A binder for this site has to cover a patch of exposed hydrophobic side chains while accommodating the charged and polar groups scattered around it. The site is made of helices and loops and belongs to the ribosomal protein/NADH dehydrogenase domain-containing protein of Theileria orientalis. All the structures and outcomes here are computed predictions rather than measurements, and real binding may differ.

The target sequence, which may be a single domain of the protein, is: MIHPRRLDRIIHASPLSLKYISKVTLRFSNENKLAKSFVRDYFPLMAHENPHIQFHNKCVENKPEHCVIHLEDGSSRVFNLRFYLYPQQLMQRILDLNDD

The starting design is an 81-residue minibinder: SHELYERAKKNGTLIFSREKPDYEVKAFYDPKEGTLYIFIRSKKKPRNILLNLPIPKEELKELIPHIKDPEVKKRLEKVLQ

Predicted complex (target, then binder):
Amino acid sequence: MIHPRRLDRIIHASPLSLKYISKVTLRFSNENKLAKSFVRDYFPLMAHENPHIQFHNKCVENKPEHCVIHLEDGSSRVFNLRFYLYPQQLMQRILDLNDD
Amino acid sequence: SHELYERAKKNGTLIFSREKPDYEVKAFYDPKEGTLYIFIRSKKKPRNILLNLPIPKEELKELIPHIKDPEVKKRLEKVLQ
């Protein structure tokens, strides 16, 4: 179920606000279409709406593919890219994490 | 997906719409599906649906009391009566 605060932000035209995230690191192989589309389509919008976030991506081979989200409190969360079929799903997880 | 957006736009009632420089936000309530669909759509690539957030009627009823925008709240209450 969507968090009520997130719905309120969407209604007030801030759907990509990520106030509590400090860094996003995406590690993926060149063959990972989901990750490539996420960097292409989402990183620019996320960065524009959240100038405080540092964005990194790394090309890796034969290693686990992750999205690592660093929070302002110093904690982090790891999202394994194999669990997602569409980049929208990853974006949804990041938004949910920010609202927790 | 773009196909779901076009279906929701055709069959649903517009609840709210917001414009940003690079994307738009539109929400449609589809009474046949009993679902509010919120779409964030790229302006540069209009077929690119950046986010699709379906909210079923039962969850929507629990969320309405927390909605601060009175116009959106009123429209949602009307479509759910």
């Amino acid at each position: 179920m969507i968090h009520p605060r997130r719905l309120d932000r969407i209604i007030h035209a801030s759907p990509l606000s990520l106030k509590y995230i400090s860094k996003v690191t995406l590690r993926f192989s060149n063959e990972n279409k989901l990750a490539k589309s996420f960097v292409r389509d989402y990183f620019p919008l996320m960065a524009h709406e959240n100038p405080h976030i540092q964005f990194h991506n790394k090309c890796v081979e034969n290693k686990p593919e992750h999205c690592v989200i660093h929070l302002e409190d110093g904690s982090s969360r790891v999202f394994n890219l194999r669990f997602y079929l569409y980049p929208q799903q990853l974006m949804q997880r990041i938004l949910d994490l920010n609202d927790d | 997906s773009h196909e779901l957006y076009e279906r929701a736009k055709k069959n649903g009632t517009l609840i709210f719409s917001r414009e940003k420089p690079d994307y738009e936000v539109k929400a449609f309530y589809d009474p046949k599906e009993g679902t509010l669909y919120i779409f964030i759509r790229s302006k540069k690539k209009p077929r690119n649906i950046l986010l699709n957030l379906p909210i079923p009627k039962e969850e929507l009823k629990e969320l309405i009391p927390h909605i601060k925008d009175p116009e959106v709240k009123k429209r949602l209450e009307k479509v759910l009566q």

The binder meets the target with a sheet of four strands, nearby loops and parts of two helices. Each variant makes one substitution in the baseline, the best design so far, and is compared with it.

Changing V to T at position 25, in the binder's second strand, is predicted to weaken binding. Valine only grazes the target's I10 and P15, and threonine grazes P15 alone. Nearby, binder R18 and K20 lose their contacts with target A13. The two side chains are similar in shape, so the likely cost is a hydroxyl group placed in nonpolar surroundings.

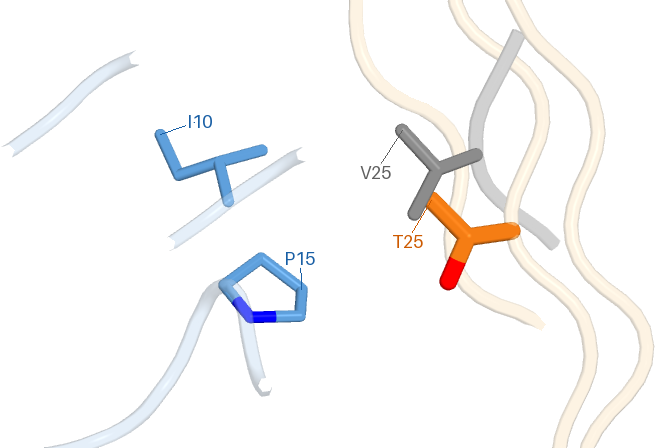
V to T at position 25 near target I10 and P15, with the old side chain in gray, the new one in orange and target residues in blue. Only one of the repeated predictions is pictured each time, with dashes for its possible hydrogen bonds; the text goes by what most predictions agree on, which may be fewer bonds.

With L to I at position 60, predicted binding is essentially unchanged. Neither side chain makes a lasting contact with the target from this position in the second helix, and the binder appears to accept either shape. The baseline keeps its leucine.

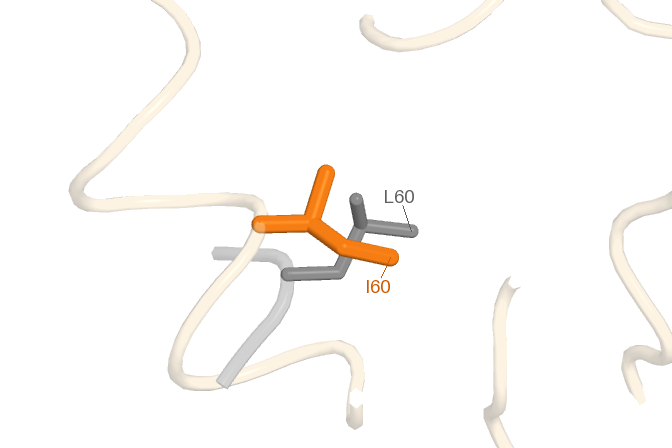
L to I at position 60, with no target residue near enough to be drawn.

Next door, E to V at position 59 is predicted to weaken binding. Valine rests against the target's M1 just as glutamate does, but contacts change farther away. Binder K20 loses its hydrogen bond to the backbone of target A13, binder Y23 leaves target P15, and binder D22 trades contact with target L45 for a hydrogen bond to H48. The local packing alone does not explain the result.

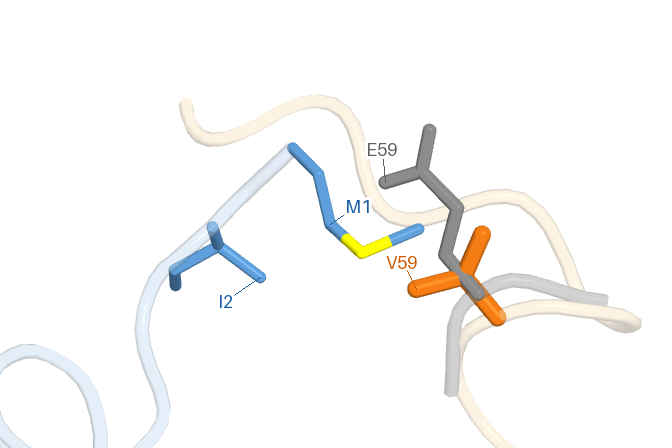
E to V at position 59, beside target M1 and I2.

The variant with L to K at position 50, in the fourth strand, is expected to bind more weakly. Leucine lies against the target's Y42 and L45, and its backbone forms a hydrogen bond to Y42. Lysine retains all of this and adds a salt bridge to target D41 and a hydrogen bond to that residue's backbone. However, binder N48 loses its own hydrogen bond to D41. Lysine may simply displace an existing partner while paying to bring a charge into a partly hydrophobic spot, so a new salt bridge need not be a net gain.

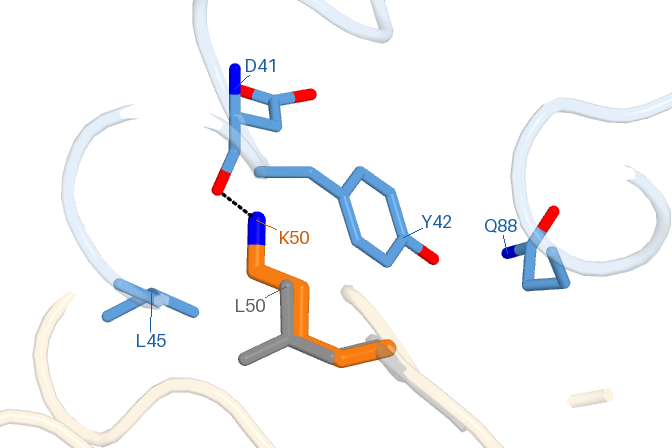
L to K at position 50, among target D41, Y42, L45 and Q88.

Y to P at position 23, in the second strand, is predicted to weaken binding greatly. Tyrosine spreads across the target's P15, L16, L45 and E49 and forms a hydrogen bond to E49, its ring and hydroxyl suiting a nonpolar patch with an acidic edge. The proline variant cannot be placed reliably on the target. Proline lacks both the aromatic ring and a backbone NH, so it may disturb the strand as well as remove those contacts.

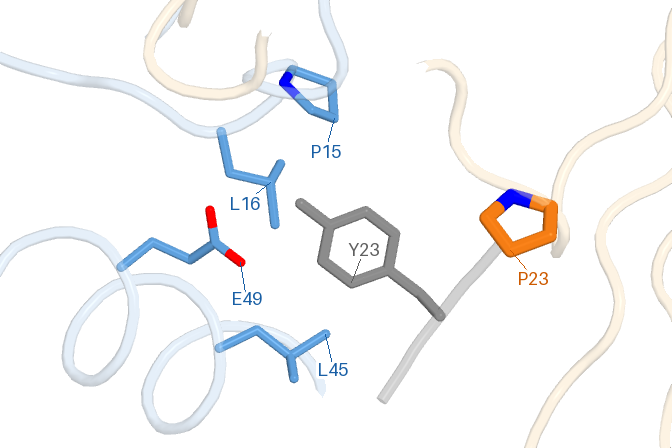
Y to P at position 23, with the variant overlaid on the baseline's pose near target P15, L16, L45 and E49.

Back in the second helix, E to K at position 59 weakens predicted binding. Lysine keeps glutamate's contact with the target's M1, yet binder K20, D22 and Y23 suffer the same losses as in the valine variant. Lysine is generally comfortable in helices, so valine's poor fit to a helix cannot account for both results.

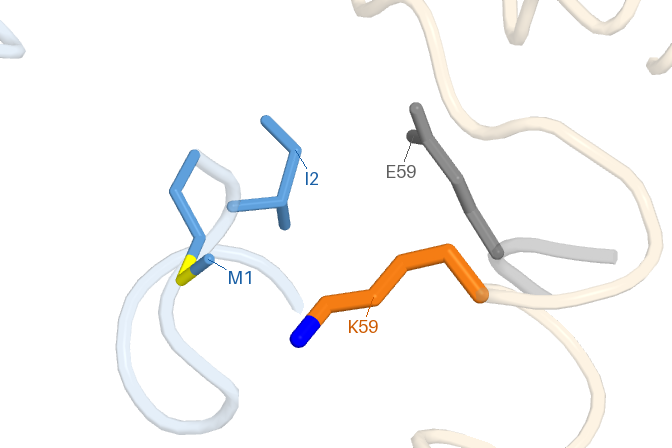
E to K at position 59, beside target M1 and I2.

The substitution E to I at position 59 is predicted to weaken binding as well. Isoleucine has no persistent contact with target M1 or any other target residue, and the same distant losses recur. Since two hydrophobic residues and a positive one all fall short, the negative charge may be what matters, perhaps through attraction to the target's amino terminus. This is an inference, as no such salt bridge is seen.

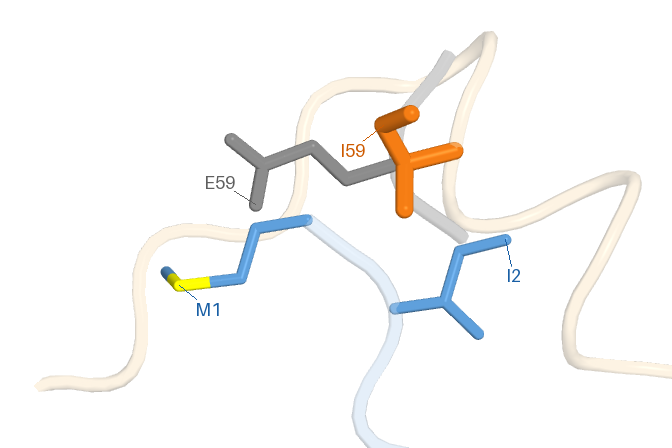
E to I at position 59, with target M1 and I2.

In the first strand, F to R at position 16 is expected to weaken binding. Phenylalanine covers the target's I10 and I11, whereas arginine lies against A13 instead. The binder shifts on the target, and its R18 and K20 lose their hydrogen bonds to the target backbone. A flat nonpolar ring probably suits the isoleucines better than a flexible charged chain, and may hold the rest of the strand in position.

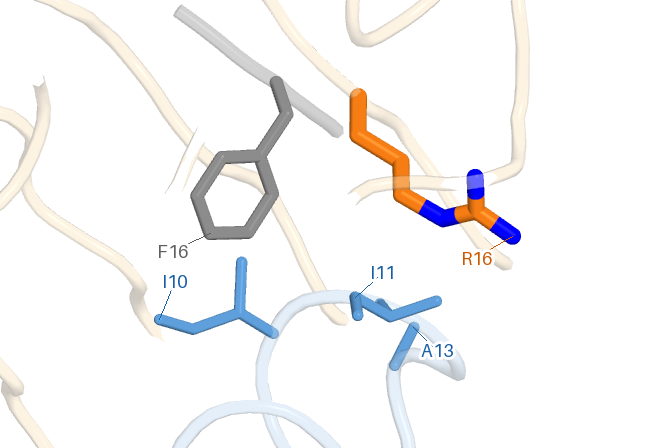
F to R at position 16, near target I10, I11 and A13.

Predicted binding weakens with I to Y at position 67, in the loop after the second helix. Isoleucine touches the target's L7 and I11, but tyrosine keeps only I11. The binder again changes position, pulling its F16 off target I10 and I11 and breaking the hydrogen bond from its R18 to the I11 backbone. The larger ring seems not to fit the space that isoleucine fills. The starting design is still the baseline.

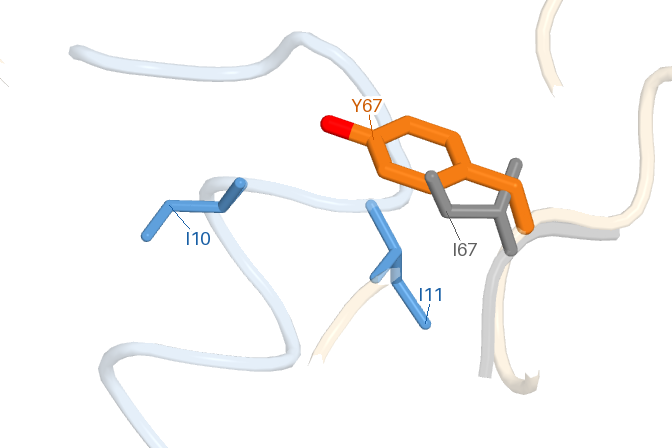
I to Y at position 67 near target I10 and I11, with the old binder overlaid on the new pose.

In the same loop, K to S at position 68 is predicted to strengthen binding. Lysine merely leans against the target's D8, forming no salt bridge despite their opposite charges. Serine makes hydrogen bonds to D8 through both its side chain and its backbone. A short hydroxyl side chain beside a backbone NH can cradle a carboxylate with little loss of flexibility, which probably explains the gain. This variant becomes the baseline.

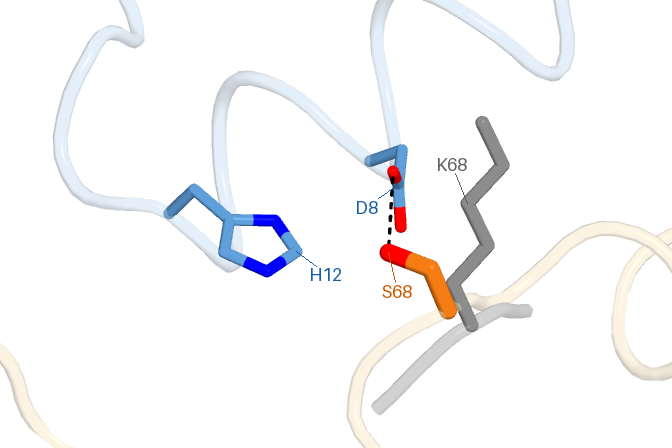
K to S at position 68, with target D8 and H12.

F to D at position 16 is predicted to weaken binding by a large margin. Where phenylalanine covers target I10 and I11, aspartate only brushes I11, and binder Y23 also loses its packing against target E49. Charges of both signs have now fared poorly here, which suggests that the position needs nonpolar surface. Aspartate may cost more than arginine because it is also too short to offer much packing.

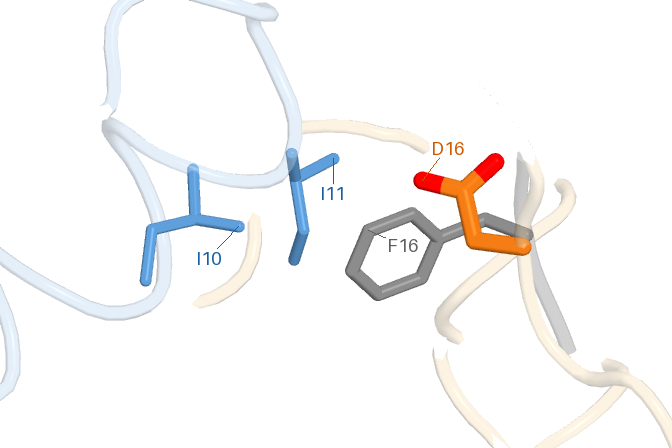
F to D at position 16, facing target I10 and I11.

In the third strand, S to K at position 42 sharply weakens predicted binding. Neither residue holds a contact with the target. Even so, binder K20 loses a salt bridge that it makes to target E49 in this baseline, binder Y23 leaves target P15, and binder D22 moves from target L45 to H48. The long, charged side chain may be crowding the neighbouring strands of the binder.

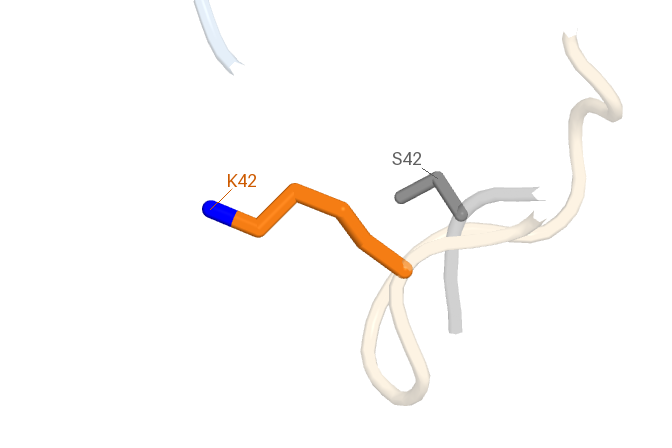
S to K at position 42, with the old binder overlaid on the new pose and no target residue near enough to be drawn.

L to E at position 4, in the first helix, is predicted to strengthen binding. Neither leucine nor glutamate engages the target, and the only new contact is between binder E62 and target M1. Glutamate often suits the start of a helix, so the benefit could come through the binder's own fold, but the contacts do not settle the cause. E4 joins S68 in the baseline.

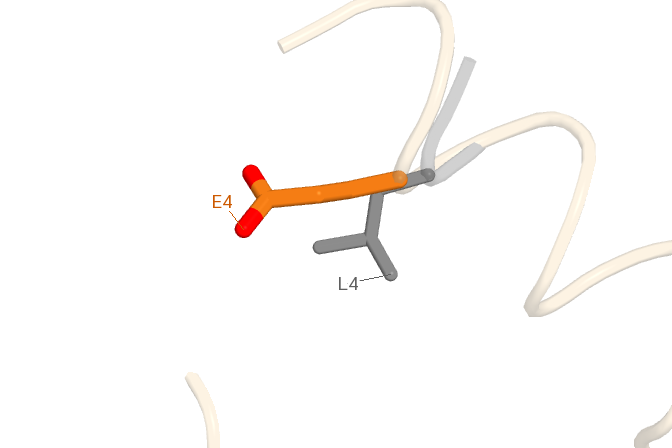
L to E at position 4, with no target residue within drawing range.

Made in this new baseline, S to K at position 42 is predicted to weaken binding severely. Serine has no lasting target contact, and lysine now just skims the target's L45. Binder D22 again moves from target L45 to H48, binder Y23 again leaves target P15, and binder K20 loses its hydrogen bond to target A13. A similar disturbance in two backgrounds supports the idea that a small residue here leaves room for its neighbours to reach the target.

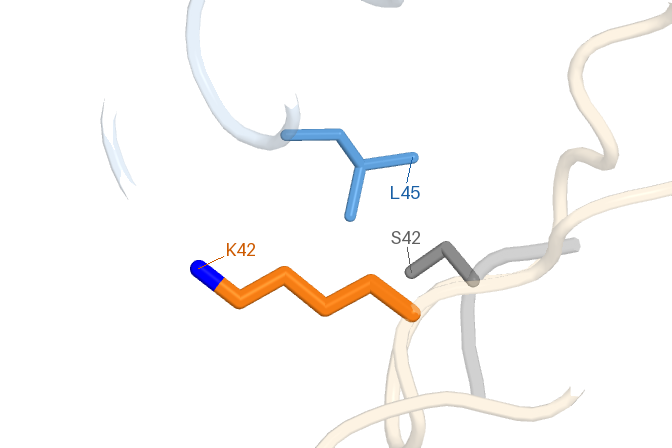
S to K at position 42 near target L45, with the old binder overlaid on the new pose.

The variant with R to Q at position 18, in the first strand, is expected to bind much more weakly. Arginine forms a hydrogen bond to the backbone of target I11 and lies against A13. Glutamine bonds to the backbones of target I10 and I11 but gives up A13, while new contacts appear elsewhere, including a hydrogen bond from binder Y23 to target S14. These changes do not explain so large a drop. One possibility is that arginine's positive charge suits the carbonyl groups exposed at the end of this target helix.

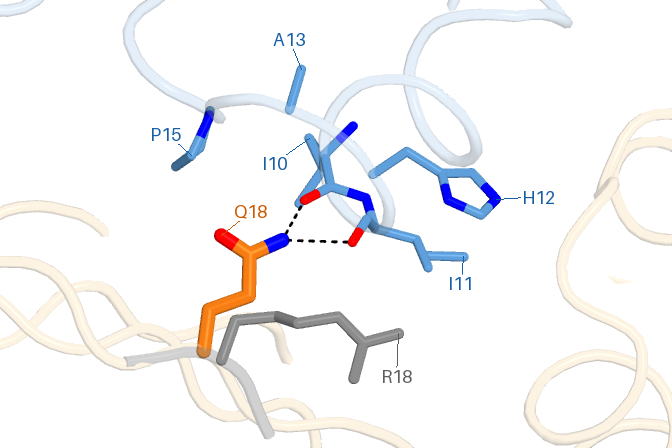
R to Q at position 18, near target I10, I11, H12, A13 and P15.

In the fourth strand, L to Y at position 53 is predicted to strengthen binding. Leucine touches only the target's I2. Tyrosine keeps that contact, extends to target R6, I10 and Q92, and forms a hydrogen bond to Q92. Binder L51 also reaches Q92, although binder Y23 leaves target L16 and binder E62 leaves target M1. The ring appears to fill space that leucine leaves empty, with a polar partner available for its hydroxyl. The substitution is kept.

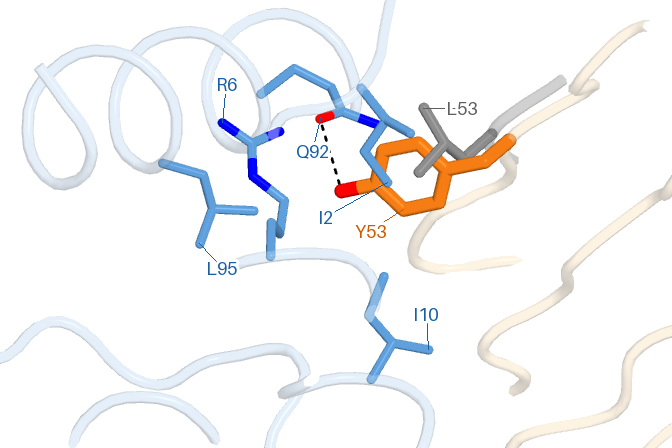
L to Y at position 53, among target I2, R6, I10, Q92 and L95.

The best design overall combines L to E at position 4, L to Y at position 53 and K to S at position 68. It is predicted to bind far more strongly than the starting design, and its interface is modelled with confidence.

Its sequence is: SHEEYERAKKNGTLIFSREKPDYEVKAFYDPKEGTLYIFIRSKKKPRNILLNYPIPKEELKELIPHISDPEVKKRLEKVLQ

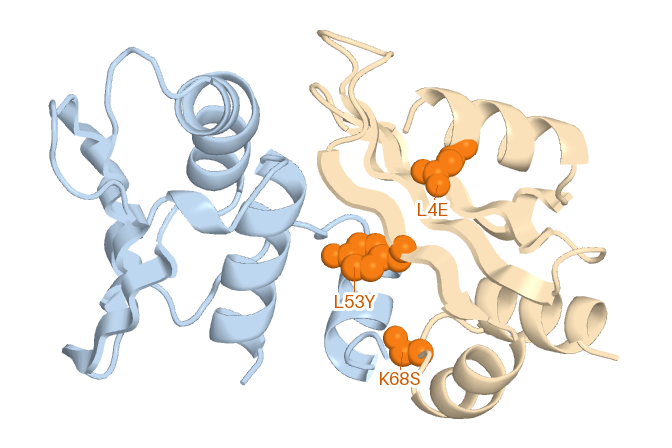
The whole final complex, with the target in pale blue, the binder in pale orange and the side chains that differ from the start as orange spheres.

Against this target, the predictions favor well-fitted nonpolar cover for its amino-terminal region. Binder F16 supplies a ring over target I10 and I11, binder I67 a compact branched chain against L7 and I11, and binder Y53 a larger ring spanning I2, R6, I10 and Q92. Across the site, they favor the aromatic binder Y23 over target P15 and L45, and the aliphatic binder L50 against target Y42 and L45. The preferred polar groups have specific partners: binder S68 with target D8, R18 with the target's I11 backbone, and the tyrosines at 23 and 53 with target E49 and Q92.

The predictions also favor glutamate at binder positions 4 and 59, for less certain reasons. They argue against a charge at 16 or lysine at 50, glutamine at 18, proline at 23, threonine at 25 and a bulky tyrosine at 67. They strongly disfavor lysine in place of the small serine at 42, even though that position scarcely meets the target.